A nanobody against a Pseudoalteromonas STAS domain protein

Our target is a STAS domain-containing protein from Pseudoalteromonas. The site we are looking at consists of two helices and the loops that follow them.

Here is the target sequence: MKFKAHGLWRVHIENTTIYVALKGGFNREGVIDFQSDIIKRVMSEPTPCDSAVLNLSEFEMGTPDSLEATKEYFEGVKQRGYKWVDYIGVNPIAQYNLKQLWQGAKTEICFYPDEQAYIDAKPEHIKPLTELSQIRFEHPH

And here is the starting nanobody: QLQLVESGGGLVQAGGSMRLSCAASRNIADFLVGWHRQAPGKQRELVAKIMGSVTFYADSVKGRFTISRDNTKNTVYLQMNSLKVEDTAVYYCAAFNFKERKTYWGQGTQVTVSS

The predicted pose of the binder on its target:
């Protein structure tokens, strides 16, 4: 029997960069819905995205079966040739795990402790992150 | 080093159906594959694209056209139903390799829809 999906996100794409914020805990169904929504949004763009900004500061640990779905999704993500991915609000243990998941890809991975630190370092992202902040967290499925 | 060959085009009456095929010279399971079309005097436009099991359609063809693939044959299909005269165009297959960030194009196949 399928469980109700859990997890909230918001997404904004500007140029070839996708901006995502995750909120709350995700179960397996939630991870699958998130991945499907991201792929559909990327597919609607005239040019494939080549970079990402992921704000995980409000993200909570998922269920064990959500981790399996995340690993399978991640193998697909590594094949998409992203030039860089910037993570916001990821604790050191999760940073280590993300670095292991990205191993073998040429993608440049960077971590920033919070959004203020990020926009201080990369002010070009202020406008798209402001746009993202005006979108409600939702589960669009 | 990827060759794409379109086939299945031709003349069809409005309201009819037609299926295009795009055969690839090697495995394209990990590619973003799409169909584009160009009518005389117009810019080339995206019709549909597929990546994995996820599909996207232009609004003008949504509900009438279906993109699918058979990875065992390295082939992507476009099933076109309820064809209209405005669907008349040269249809091109395109495959985007994410690792190279390069798009490969076929030579095109003509679709002509008569009233």

Residues are numbered sequentially along each chain, not by an antibody scheme. The binder's CDR2 faces the target helix carrying Met43, while CDR3 reaches the Pro48 loop and the helix carrying Gln79 and Arg80. All structures and binding effects here come from computation, not measurement. Each candidate is built on, and compared with, the best design so far, which we call the reference.

1. We begin with Phe96Ile, in CDR3, where the phenylalanine rests against the target's Pro48. In the prediction, this replacement seems to hurt binding badly. No reliable bound arrangement emerges. A flat aromatic face suits a proline ring, and branched isoleucine probably cannot cover it in the same way.

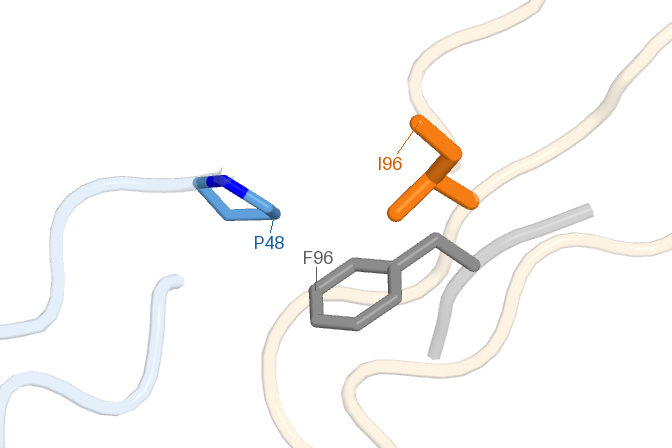
Phe96Ile beside the target's Pro48, with the old side chain in gray, the new one in orange and the target in blue. Here and below, any dashes link polar atoms that lie close in one sampled model; the text follows the consensus of the predictions, so the two can differ.

2. Next comes Val54Trp/Lys99His. The CDR2 valine touches the target's Ile39 and Lys40, and the CDR3 lysine hydrogen-bonds to its Gln79. The predicted effect on binding is strongly negative. The binder cannot be placed with confidence. Tryptophan may be too bulky against the helix, but we cannot separate the two replacements.

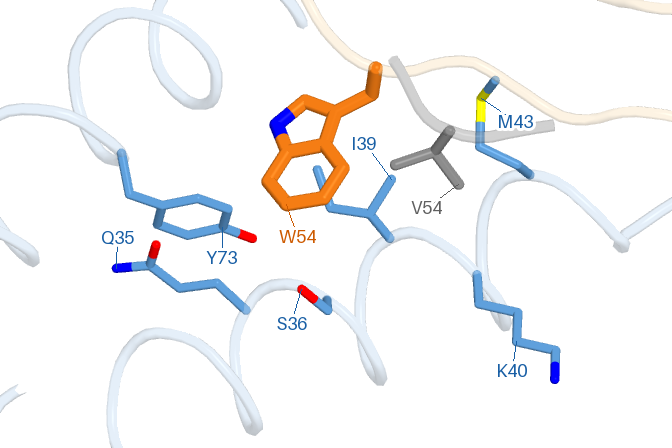
Val54Trp among target residues including Ser36, Ile39, Lys40 and Met43.

3. Phe56Ile/Arg101Trp changes a CDR2 ring lying on the target's Met43 and Ser44, and a CDR3 arginine that touches its Asp50 and hydrogen-bonds to the backbone of Pro48 and Arg80. For binding to the target, the pair is predicted to be harmful. With no dependable model of the complex, either replacement could be responsible.

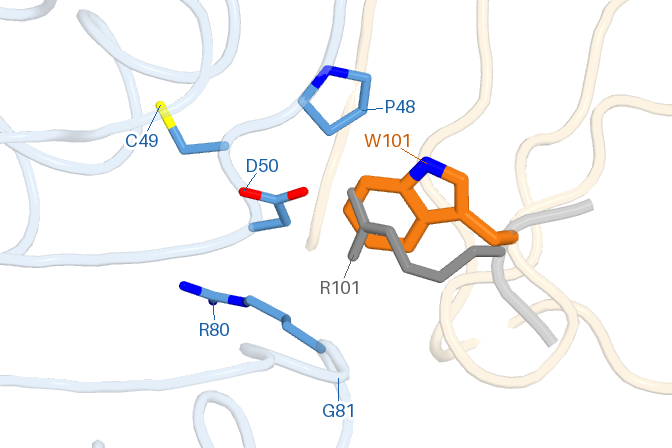
Arg101Trp near the target's Pro48, Cys49, Asp50, Arg80 and Gly81.

4. Now take Lys49Leu. This CDR2 lysine lies against the target's Met43 and hydrogen-bonds to the backbone of Met43 and Glu45. Adding the replacement should make predicted binding far weaker. The position of the binder becomes uncertain. Leucine keeps a hydrocarbon surface but has no amino group to offer backbone carbonyls, which is the likely problem.

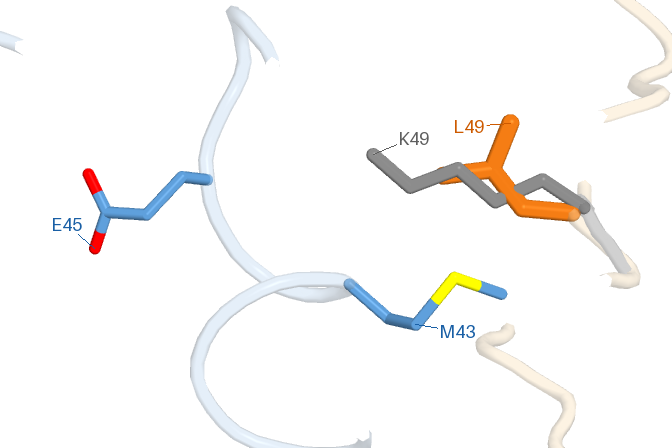
Lys49Leu, laid onto the reference's pose, with the target's Met43 and Glu45.

5. With Phe98Ile we return to CDR3, to a ring that contacts the target's Pro48 and Arg80. As modelled, the change seems to hurt binding severely. We get no trustworthy complex. Presumably the shorter, branched side chain cannot span the loop and the helix end as the ring does.

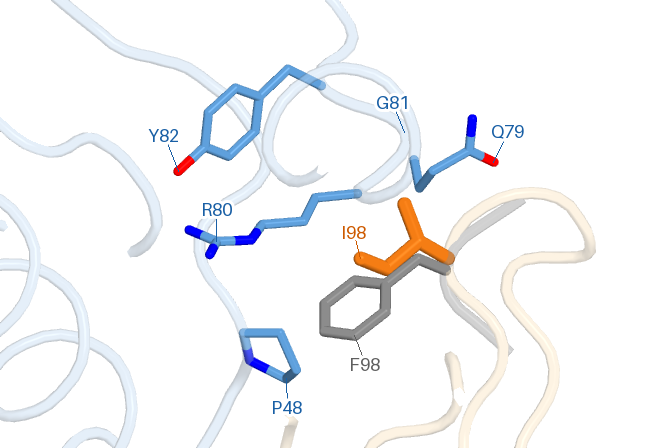
Phe98Ile, superimposed on the reference's pose, near the target's Pro48 and Gln79 through Tyr82.

6. Phe56His/Phe98Gly replaces both the ring on the target's Met43 and Ser44 and the ring on its Pro48 and Arg80. The computed effect on binding is heavily negative, and the new contacts cannot be read reliably. Losing the whole side chain at 98 is a plausible cause, given candidate 5, although the more polar histidine may contribute.

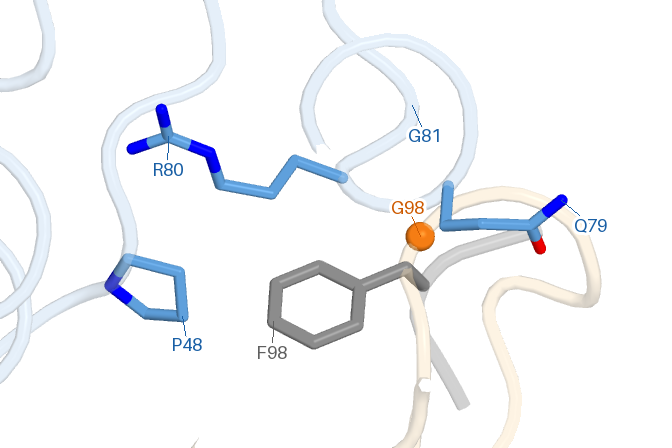
Phe98Gly with the target's Pro48, Gln79, Arg80 and Gly81.

7. In Ile50Met/Arg101Ser, the CDR2 isoleucine only grazes the target's Met43, whereas the arginine bonds to the target backbone beside Asp50. For binding, this combination is predicted to be very harmful. No convincing complex forms in the model. Serine is probably too short to reach the arginine's partners, though the methionine's share is unknown.

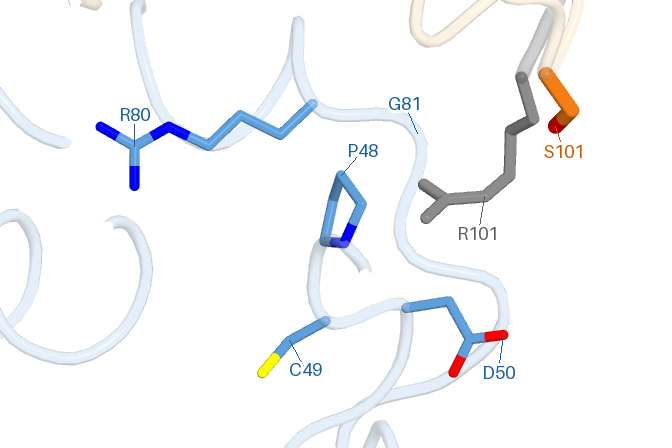
Arg101Ser, laid onto the reference's pose, near the target's Pro48, Asp50 and Arg80.

8. Lys49Ile revisits the lysine that bonds to the backbone of the target's Met43 and Glu45. Putting isoleucine here is expected to make binding much weaker. Again the binder has no secure placement. Leucine and isoleucine fare alike, which suggests that hydrophobic contact cannot substitute for the lysine's reach and polar tip.

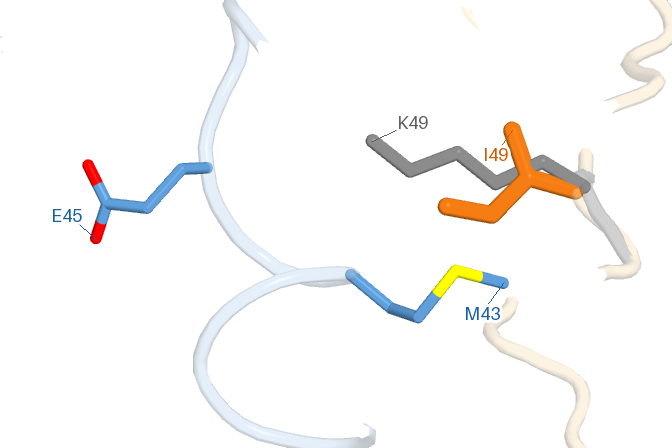
Lys49Ile, overlaid on the reference's pose, beside the target's Met43 and Glu45.

9. Lys49Phe/Phe56Tyr puts a ring in place of that same lysine and adds a hydroxyl to the ring on the target's Met43 and Ser44. In the calculation, the pair seems to hurt binding greatly. The bound geometry is unresolved. Phenylalanine also lacks the lysine's hydrogen-bonding group, so we learn little about the tyrosine. Our reference is still the starting design.

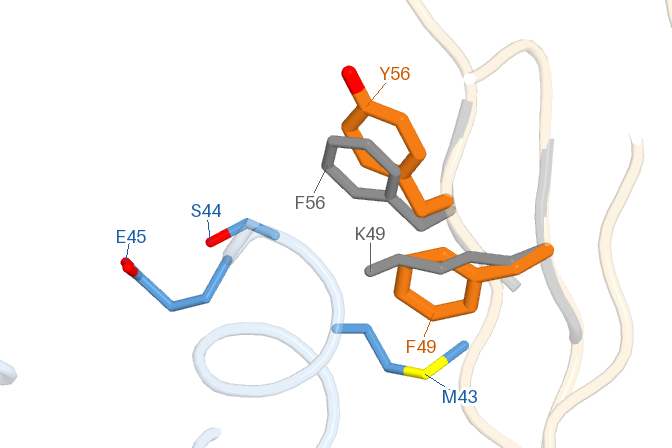
Lys49Phe/Phe56Tyr, laid onto the reference's pose, with the target's Met43, Ser44 and Glu45.

10. Consider Gly52Glu/Lys99Leu. The CDR2 glycine has no consistent target contact, and the lysine touches and hydrogen-bonds to the target's Gln79. The predicted effect on binding is positive, and this candidate becomes the reference. Glu52 forms a salt bridge with the target's Arg80, Leu99 stays against Gln79 without the hydrogen bond, and the binder's Met51 gains contact with the target's Ile39. The charge pair is an attractive explanation, but neither replacement is tested alone.

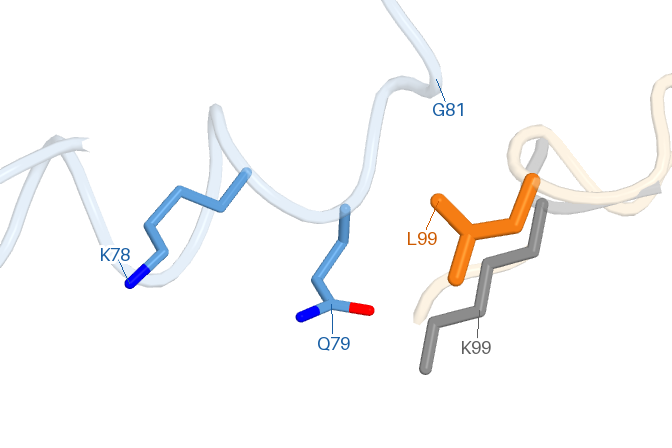
Lys99Leu beside the target's Lys78, Gln79 and Gly81.

11. Phe56Ile now appears by itself, replacing the ring on the target's Met43 and Ser44. For binding, it is predicted to be beneficial, and we carry it forward. Isoleucine touches the same residues, while the binder's Lys49 loses its bond to the target's Glu45 backbone, so the contacts do not explain the gain. Suspicion in candidate 3 shifts toward the tryptophan, although the background differs.

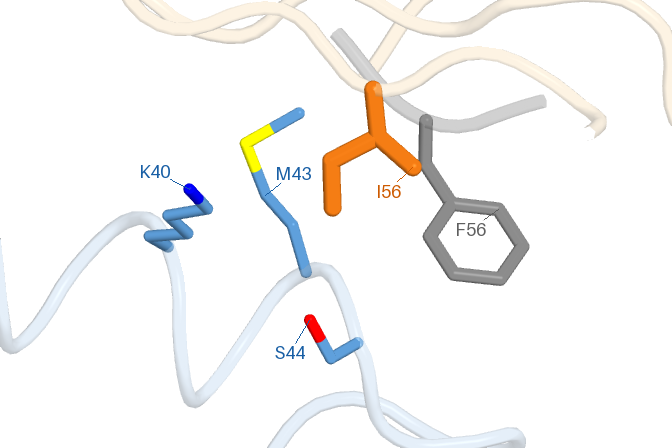
Phe56Ile with the target's Lys40, Met43 and Ser44.

12. Arg101Trp is the other half of that pair. In the current reference, the arginine bonds to the target's Pro48 backbone and lies against Asp50. Adding tryptophan should make computed binding far weaker. No well-defined complex remains. A rigid, neutral indole probably cannot reproduce the arginine's hydrogen bonding or its positive charge near the aspartate.

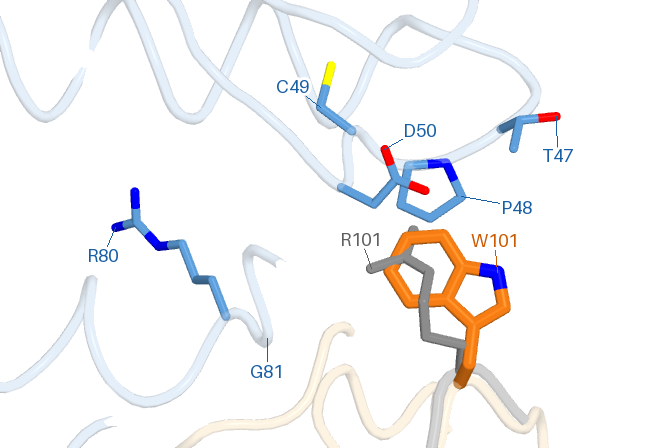
Arg101Trp near the target's Thr47 through Asp50, Arg80 and Gly81.

13. Phe98Gln exchanges the ring on the target's Pro48 and Arg80 for a flexible amide. According to the prediction, this seems to hurt binding. Glutamine still touches Arg80 but loses Pro48, supporting the idea that this position needs an aromatic face against the proline.

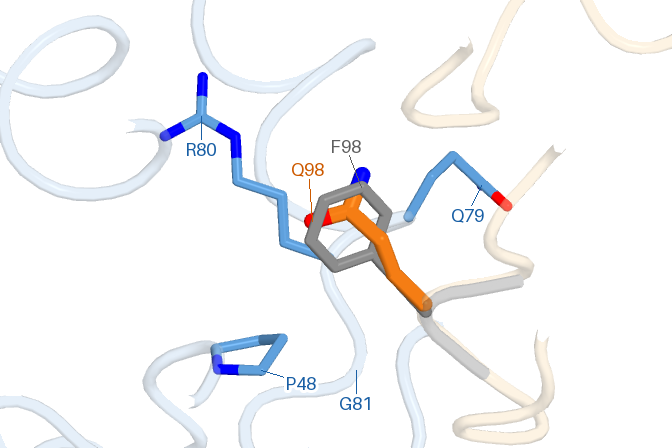
Phe98Gln among the target's Pro48, Gln79, Arg80 and Gly81.

14. Thr55Tyr/Phe98Tyr changes a CDR2 threonine that just brushes the target's Met43, along with the ring on Pro48 and Arg80. The modelled effect on binding is positive, so both tyrosines enter the reference. Tyr98 keeps the ring's contacts and adds the target's Val42, while Tyr55 makes no lasting contact. Elsewhere, the binder's Arg101 gains a bond to the target's Gly81 backbone, and Ile56 loses touch with the target's Ser44. The extended ring at 98 may be what helps, but an indirect contribution from Tyr55 remains possible.

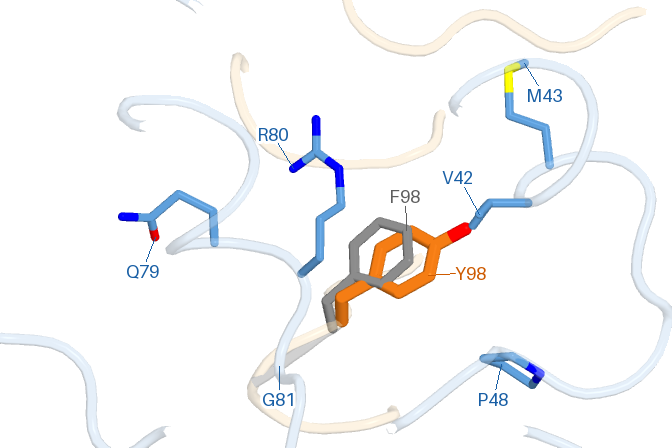
Phe98Tyr with target residues including Val42, Met43, Pro48 and Arg80.

15. Asp30Tyr takes us to CDR1, where the aspartate touches the target's Gln79. For binding, the replacement is computed to be beneficial, and it joins the reference. Tyrosine lies across the target's Glu75, Gly76 and Gln79. Glycine leaves the helix surface open, which likely suits a broad ring, and removing a negative charge near Glu75 may also help.

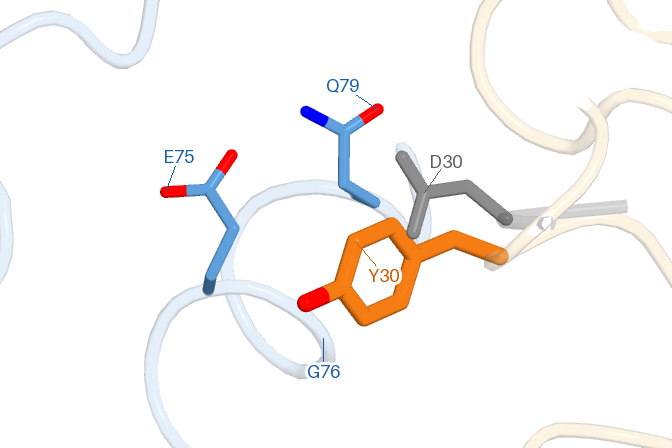
Asp30Tyr beside the target's Glu75, Gly76 and Gln79.

16. Val54Ile/Leu99Tyr enlarges two side chains. The valine by now contacts the target's Ser36, Ile39, Lys40 and Met43, and the leucine rests on its Gln79. Adding the pair is expected to make binding weaker. Yet Ile54 keeps the valine's partners, and Tyr99 touches the target's Gln79 and Gly81 and bonds to its Lys78 backbone. These contacts do not account for the loss, though crowding at either position is conceivable.

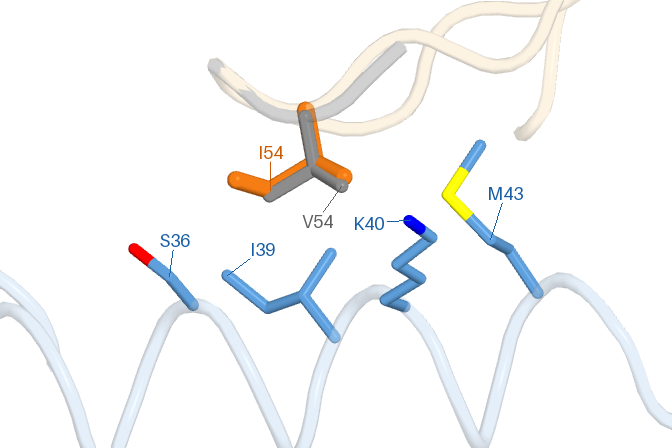
Val54Ile against the target's Ser36, Ile39, Lys40 and Met43.

17. Phe96Tyr/Arg101His alters the ring on the target's Pro48, and the arginine that now touches its Asp50 and bonds to the backbone of Pro48, Cys49, Arg80 and Gly81. In the model, this pair seems to hurt binding. Tyr96 stays on the proline, but His101 has no stable target contact. The missing arginine bonds are the likelier cause, although the tyrosine is not tested separately.

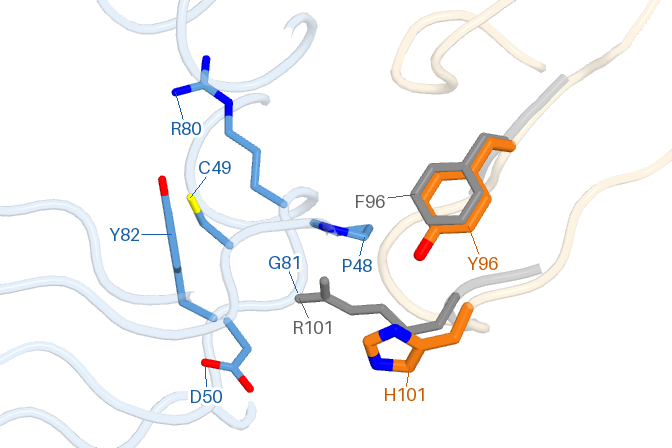
Phe96Tyr/Arg101His near the target's Pro48 through Asp50 and Arg80 through Tyr82.

18. Leu99Val shortens the side chain resting on the target's Gln79. The predicted effect on binding is about neutral, and the reference keeps leucine. Valine touches the same glutamine, so a smaller aliphatic group apparently serves about as well.

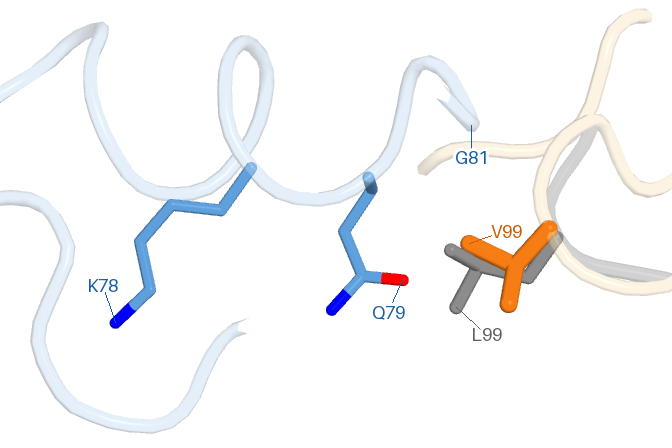
Leu99Val with the target's Lys78, Gln79 and Gly81.

The best design overall is candidate 15, carrying Asp30Tyr/Gly52Glu/Thr55Tyr/Phe56Ile/Phe98Tyr/Lys99Leu. Its predicted binding ranks far above that of the start, and its interface is modelled with confidence.

Here is its sequence: QLQLVESGGGLVQAGGSMRLSCAASRNIAYFLVGWHRQAPGKQRELVAKIMESVYIYADSVKGRFTISRDNTKNTVYLQMNSLKVEDTAVYYCAAFNYLERKTYWGQGTQVTVSS

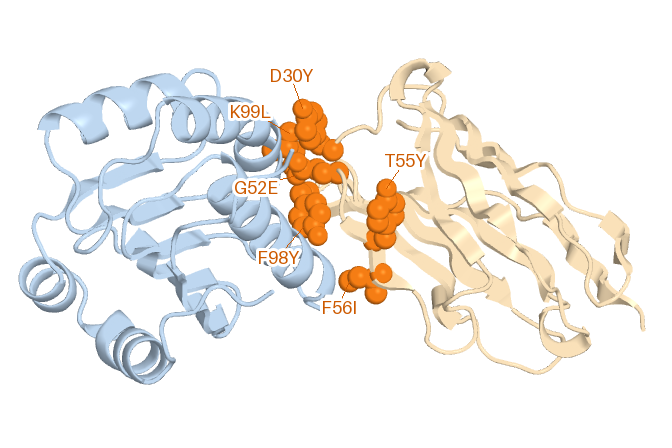
The whole final complex, with the target in pale blue, the binder in pale orange and the side chains that differ from the start as orange spheres.

So what does this target want from a binder? Around the target's Met43 and Ile39, the predictions favor an aliphatic surface, supplied by the binder's Leu32, Met51, Val54 and Ile56. Against the target's Pro48 they favor aromatic rings, Phe96 and Tyr98, with another ring, Tyr30, over the helix at Gly76. They also favor long, positively charged side chains that reach the target's backbone, Lys49 and Arg101. Glu52 supplies an acidic partner for the target's Arg80, though its benefit, like that of Tyr98, is seen only in a pair. At binder position 99, leucine or valine will do.

The predictions argue against hydrophobic replacements for Lys49, giving up the ring at 96 or 98, and replacing Arg101. Enlarging 54 while placing a ring at 99 also fares poorly, even when the model shows added contacts.